Target: anti-sigma factor antagonist from *Amycolatopsis* (possibly one domain of it): MRQWPVGCRGATEIAITVRQIDDSAVVVAVRGEIDSTNAEALSGALSAALPGTARMIVDFGEVTFCGSSGLRVLVLAREACAARGTGFLVLPSPVVRRAVTMCELDRVLPLASEDETVTTRLTGHS
Starting nanobody, with both chains numbered sequentially as shown: QVQLVQSGGGLVQAGGSLRLSCAASVRTVRFLFMGWYRQAPGKQRELVADIQIFGGTVYADSGKGRFTISRDNAKNTVYLQMNRLKPEDTAVYYCHAIHRSSSIGAAWGQGTQVTVSS

Co-folded model of the target and the binder:
């Protein structure tokens, strides 16, 4: 009888990159799945990037799953930015946008518009 | 490649008002943030006001309650209405934008002098 190995890898891996755009903005880009095992690492990265910037852009365009812990991190980051007078914007993936909507956070989290994909409609006739 | 062209500014007496304008040269680029910085002689450049793509605004304490930022998305133009101006508002005002195309980048306007006499 074969025994299934007991043991698993550590926390779900995410890739977090931080890029400064001159002295006025920071982009924190995240790739992968955000869950309770890595949300604190994300929160730490956002907190570390916040001082000294006028704007924070959280780029979740390559996030493939975002659980409630990830959404909470975004809400807390928005609140931290508001307290410092720092602008805050999230660039969502479709998965993240759906998660924000399902949790009724679309009035709390400023998500970038997806109107870019409807530009061709603006020149049509009715 | 994005160019920001500023207009407005000039000399005004304390208590007066000015409106600054900043227009973007291209219409195919999405502007995530547009805003205003200022730099007085001998001081570091500081944020004055910022407005994001959805209309959310941020104001520095120095101009809160006196300054209003707005944007006209159809014209890719941002405005700063400055009321009840004080001599300490004297500075060069710079328009700034964070834009998205294939990547996220920044652009600065040429600067506009605002001088408030007592």

Every structure below, and every gain, loss or tie, is a computational estimate and not a laboratory measurement.

## Trial 1: I98V

The first candidate carried the mutation I98V in CDR3 and was expected to bind about as well as the baseline, which at this point was the starting design. The baseline therefore stayed as it was. I98 had packed against A25 and R55 on two strands of the target. V98 kept the contact with R55 but no longer reached A25, while the binder's I53 picked up a contact with the target's E116. Valine is slightly smaller than isoleucine but just as nonpolar, which may be why so little changed.

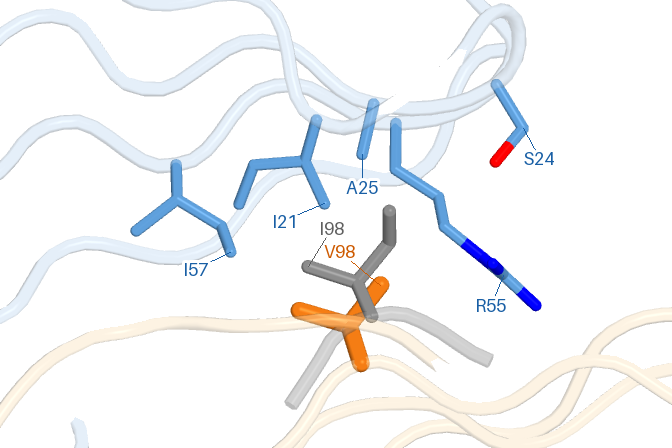
Close-up of I98V, with the old side chain in gray, the new one in orange and the target's residues, including A25 and R55, in blue. The close-ups each come from a single predicted structure, whose polar contacts are dashed; a bond that most other predictions lack is treated as absent in the text.

## Trial 2: F54Y

F54Y, in CDR2, was expected to give a stronger binder, and it became the new baseline. F54 had lain against the target's L89 and a loop running through P110, L111, A112 and S113. Y54 kept its packing on L111 and A112, and its side chain hydrogen-bonded to the backbone of L111 and S113. Tyrosine is an aromatic ring like phenylalanine, but a more polar one. One inference is that this loop does not call for a purely greasy side chain.

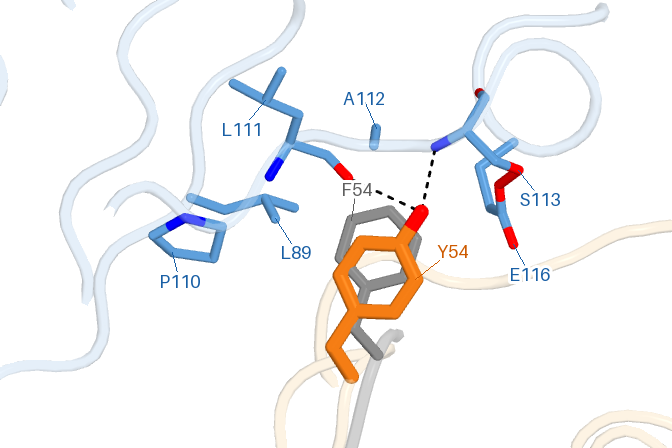
Close-up of F54Y beside the target's L89, P110, L111, A112 and S113.

## Trial 3: V58N

With V58N, also in CDR2, predicted binding was essentially unchanged, so the baseline with Y54 was kept. V58 had packed on G85, in a target loop. N58 instead used its polar side chain to hydrogen-bond to the backbone of G85. Elsewhere, the binder's H96 lost its hydrogen bond to the target's D22. The new polar contact and the lost one may roughly have cancelled out.

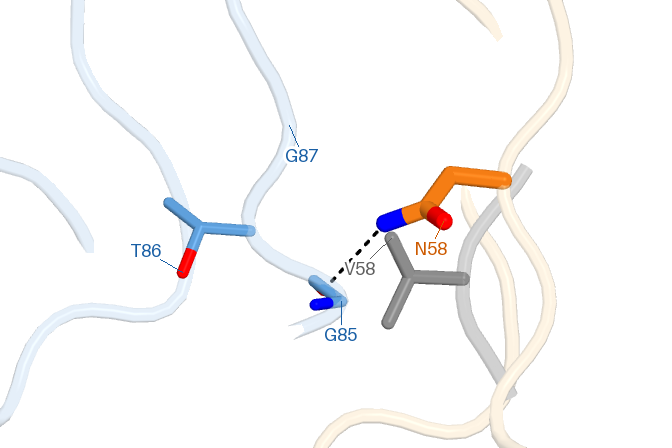
Close-up of V58N near the target's G85, T86 and G87.

## Trial 4: I104R

The candidate with I104R, in CDR3, was expected to be a much weaker binder, and the baseline did not change. I104 had packed among the target's I21, V27 and I57, while its own backbone hydrogen-bonded to R19. With R104 the model no longer settled on a trustworthy placement of the binder, so no replacement contacts can be described. A likely reason is that a large, charged side chain is a poor match for such a nonpolar patch, especially with the target's own positively charged R19 close by.

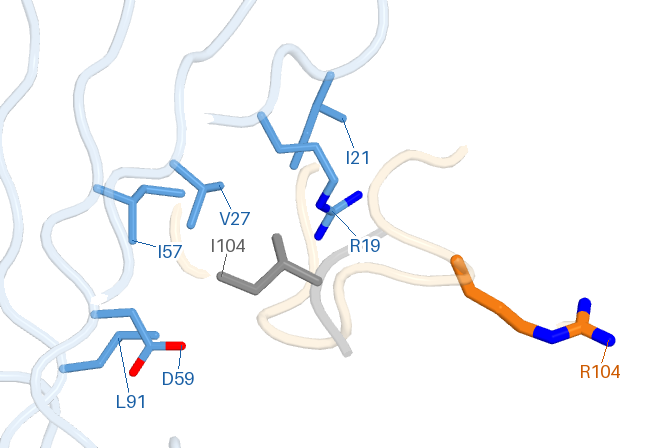
Close-up of I104R, with the variant laid onto the earlier design's pose, near the target's R19, I21, V27 and I57.

## Trial 5: Q52N

Q52N, in CDR2, was expected to make a stronger binder and was carried forward, so the baseline now held N52 and Y54. Q52 had only grazed the target's F88, L89 and P110. N52, one carbon shorter with the same amide group, hydrogen-bonded through its side chain to the backbone of F88. Y54 also gained packing on P110 and a hydrogen bond to the backbone of A112, and I98 gained packing on I21. The shorter amide may simply fit better beside this strand, though the neighbors' gains could have contributed too.

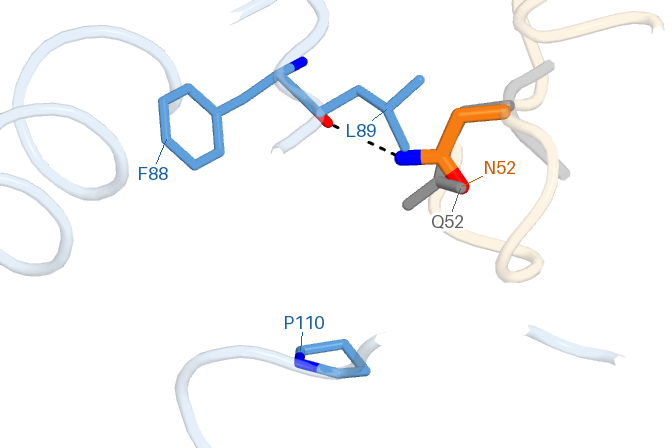
Close-up of Q52N beside the target's F88, L89 and P110.

## Trial 6: F33I

Predicted binding held level with F33I, in CDR1, and the baseline was retained. F33 had packed broadly across the target's R55, I57, G87, F88 and L89. I33 kept only L89, and the whole binder shifted. In the new pose the binder's Y37 packed on A54 and hydrogen-bonded to both R55 and the backbone of A54. Against that, L32 lost its packing on L89, D50 its packing on R55, and N52 its hydrogen bond to the backbone of F88. Isoleucine is still nonpolar, which may have helped the site to tolerate the change.

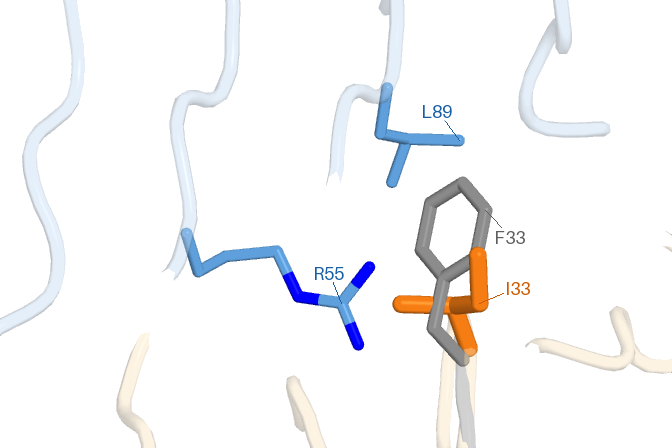
Close-up of F33I, with the old binder laid onto the new pose, near the target's R55 and L89.

## Trial 7: A106G

A106G, in CDR3, was expected to yield a weaker binder, so the baseline stood. The residue itself explains little, since both A106 and G106 came only marginally close to the target's I21 and D22. The visible losses were at a neighbor: as the pose shifted, the binder's I104 gave up its backbone hydrogen bond to R19 and its packing on I21 and V27. Losing those nonpolar contacts is the likelier cause of the decline.

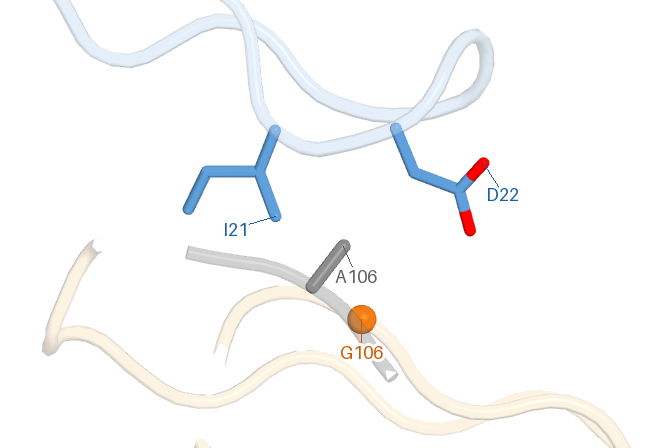
Close-up of A106G near the target's I21 and D22.

## Trial 8: H96T

The H96T candidate, altered in CDR3, was expected to match the baseline, which was kept. H96 had hydrogen-bonded to D22, in a target loop, and to R55. The smaller T96 made neither bond and only skimmed R55. The pose shifted, and I98 lost its packing on I21. Nothing in the contacts shows what made up for these losses; at most, the tie suggests that the histidine's hydrogen bonds were not indispensable.

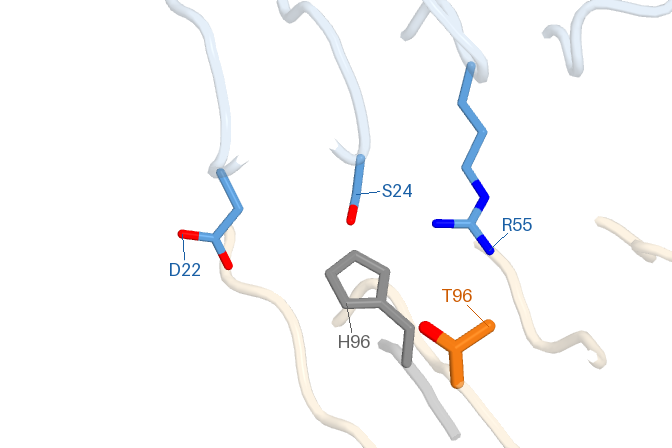
Close-up of H96T near the target's D22, S24 and R55.

## Trial 9: D50A

D50A, in CDR2, was expected to produce a far weaker binder, and the baseline was left alone. D50 had packed on the target's R55 and formed a salt bridge with it, pairing a negative charge with a positive one. A50 has no charge to offer, and the model could no longer place the binder with any confidence. Loss of that charge pairing is the most plausible explanation.

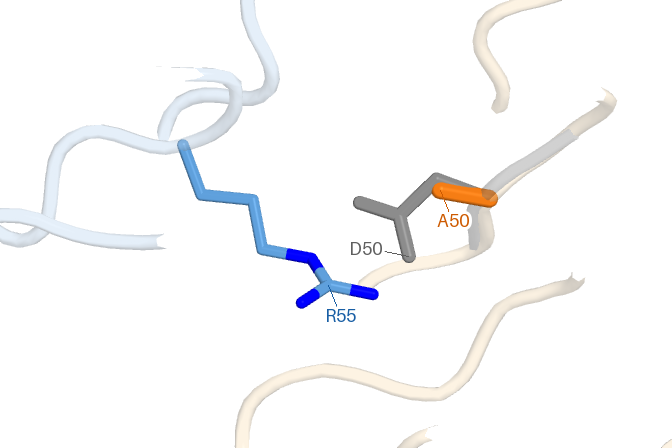
Close-up of D50A, with the variant laid onto the earlier design's pose, near the target's R55.

## Trial 10: F33Q

F33Q returned to the CDR1 position that packs on R55, I57, G87, F88 and L89, and this candidate was expected to bind far more weakly. The baseline kept its phenylalanine. With Q33 no reliable placement of the binder emerged, so its contacts cannot be compared. Glutamine is polar, and burying it against largely nonpolar neighbors is probably costly, a penalty that isoleucine at the same position would not pay.

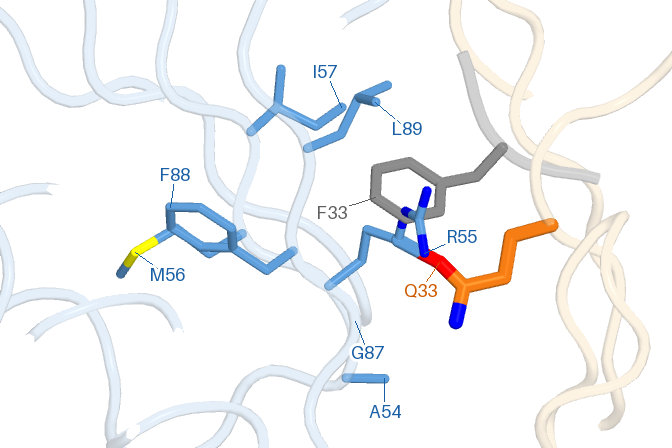
Close-up of F33Q near the target's R55, I57, G87, F88 and L89.

## Trial 11: R100K

For R100K, in CDR3, no real change in binding was predicted, and the baseline remained in place. R100 had packed on L91, on a target strand, whereas K100 hardly reached it. The pose shifted, H96 gained packing on R55, and Y54 lost its hydrogen bond to the backbone of A112. Lysine keeps arginine's positive charge, which may be why the swap was tolerated.

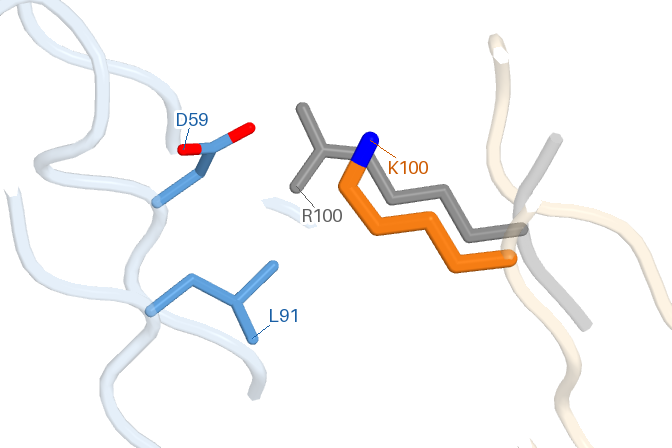
Close-up of R100K near the target's D59 and L91.

## Trial 12: Y54A

Y54A, in CDR2, was expected to be a stronger binder than the baseline and replaced it, leaving N52 and A54 in the design. Y54 had packed on L89, P110, L111 and A112 and hydrogen-bonded to the backbone of A112. A54 kept only the contact with P110, while the binder's I53 gained packing on A112. Fewer contacts at this position do not by themselves explain an improvement. One tentative reading is that a small side chain leaves more room for I53 beside the loop.

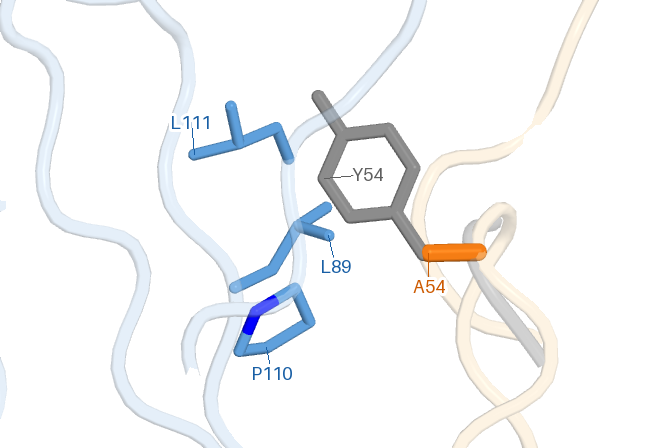
Close-up of Y54A, with the old binder laid onto the new pose, near the target's L89, P110 and L111.

## Trial 13: F33A

F33A, in CDR1, was expected to perform on a par with the new baseline, which was not replaced. F33 had covered R55, I57, G87, F88 and L89; A33 touched only L89. The pose shifted, with Y37 packing on A54 of the target and hydrogen-bonding to its backbone, and L32 packing on E114. In exchange, L32 and I53 lost their packing on L89, and N52 its hydrogen bond to the backbone of F88. Alanine is small but nonpolar, so the site may object more to polarity than to lost bulk.

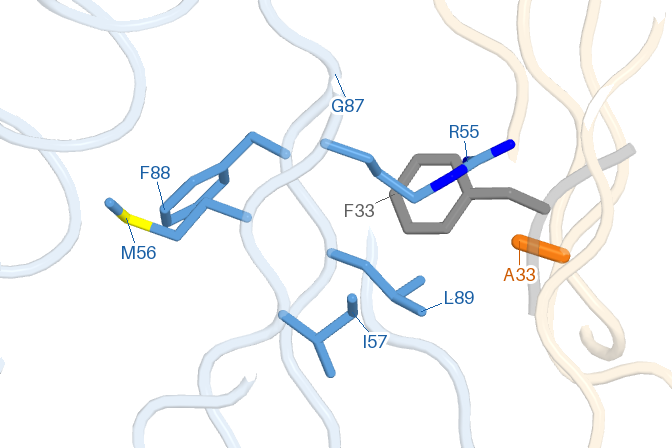
Close-up of F33A near the target's R55, I57, G87, F88 and L89.

## Trial 14: D50E

The candidate with D50E, in CDR2, was expected to be a weaker binder, and the baseline kept its aspartate. E50 still packed on the target's R55 and still formed the salt bridge, so the charge pairing survived. The surroundings changed, however. Y37 gained a hydrogen bond to R55 and I98 gained packing on S24, while F33 lost F88, V58 lost G85, and H96 lost its hydrogen bond to R55. Glutamate is one carbon longer, and that extra length may have disturbed the neighboring contacts.

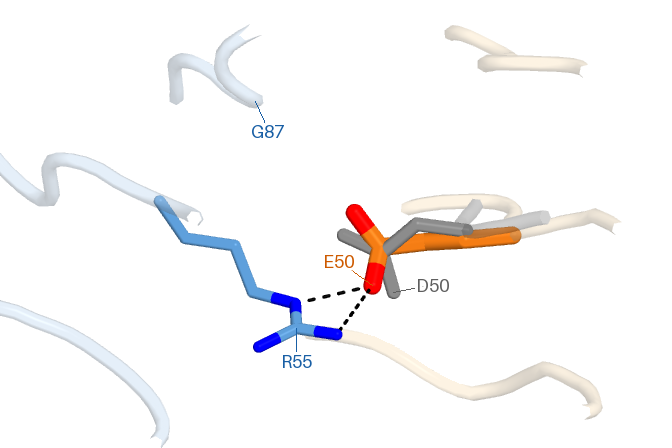
Close-up of D50E near the target's R55 and G87.

## Trial 15: G35W

G35W, in CDR1, was expected to weaken binding, and the baseline went forward unaltered. G35 had scarcely met the target's R55. W35 packed on both S24 and R55, yet N52 lost its packing on L89, H96 its hydrogen bond to R55, and I98 its packing on R55. Tryptophan is the largest side chain and glycine the smallest, so the new bulk probably crowded out contacts that were already working.

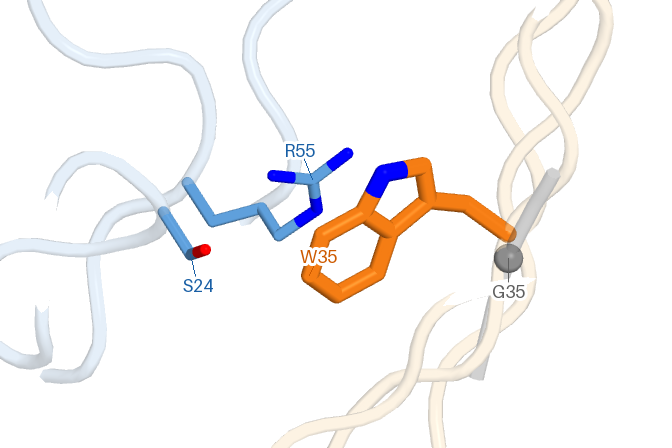
Close-up of G35W near the target's S24 and R55.

## Trial 16: L32Y

With L32Y, in CDR1, the candidate was expected to bind less strongly, so the baseline was preserved. L32 had packed on the target's I57, L89 and L91, and Y32 held no stable contact at all. The pose shifted: F33 moved onto L91 and left R55, I57 and G87, while Y37 packed on A54 and hydrogen-bonded to R55. A bulkier, more polar side chain seems less suited to this nonpolar strand surface.

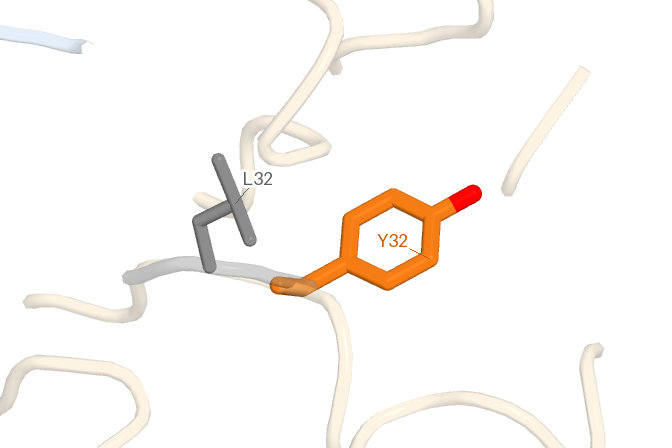
Close-up of L32Y, with the old binder laid onto the new pose and no target residue close enough to be drawn.

## Trial 17: H96W

H96W, in CDR3, was expected to make a weaker binder, and the baseline was unchanged. H96 had hydrogen-bonded to D22 and R55. W96 packed on R55 but made neither hydrogen bond, and I98 lost its packing on A25 and R55. Y37 did gain a hydrogen bond to R55. Since the small T96 had been tolerated, tryptophan's bulk is a likelier culprit than the missing hydrogen bonds alone.

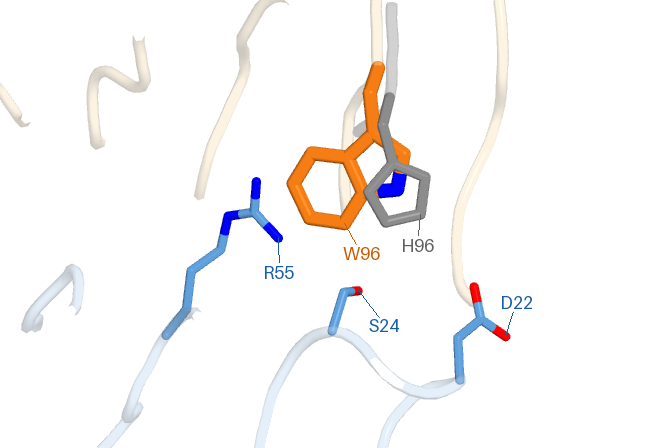
Close-up of H96W near the target's D22, S24 and R55.

## The final design

The best design was the baseline set in trial 12, which differs from the start by Q52N+F54A and was expected to be a much stronger binder than the starting nanobody.

Final nanobody: QVQLVQSGGGLVQAGGSLRLSCAASVRTVRFLFMGWYRQAPGKQRELVADINIAGGTVYADSGKGRFTISRDNAKNTVYLQMNRLKPEDTAVYYCHAIHRSSSIGAAWGQGTQVTVSS

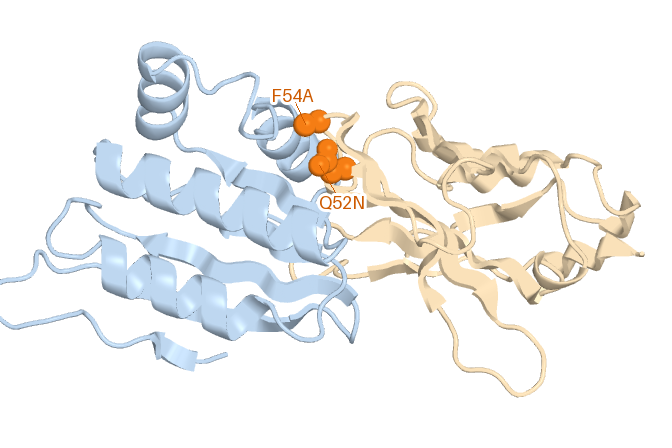
The whole final complex, with the target in pale blue, the binder in pale orange and the side chains that differ from the start as orange spheres.

## What this target wants from a binder

The predictions favor a negative charge facing the target's R55, and of the side chains tried at position 50, aspartate suits it best. Alanine removed the charge and glutamate kept it, yet both were expected to do worse, so length appears to matter as well.

Around that charge pair, the target's strands offer a nonpolar surface. Leucine at 32 and isoleucine at 104 fit it, and tyrosine and arginine, respectively, did not. Position 33 needs a nonpolar side chain, but not necessarily a large one: isoleucine and alanine were tolerated, and glutamine was not. Position 98 accepted either isoleucine or valine.

In CDR2, a short amide at 52 is favored beside F88. A small side chain at 54 is favored beside the P110 to A112 loop, although the contacts do not fully explain why. Position 58 accepted valine or asparagine next to G85, and position 100 accepted arginine or lysine.

The predictions advise against added bulk at 35 and 96, where tryptophan was expected to weaken binding, although 96 tolerated threonine. They also favor keeping alanine at 106, since glycine there coincided with the loss of I104's contacts.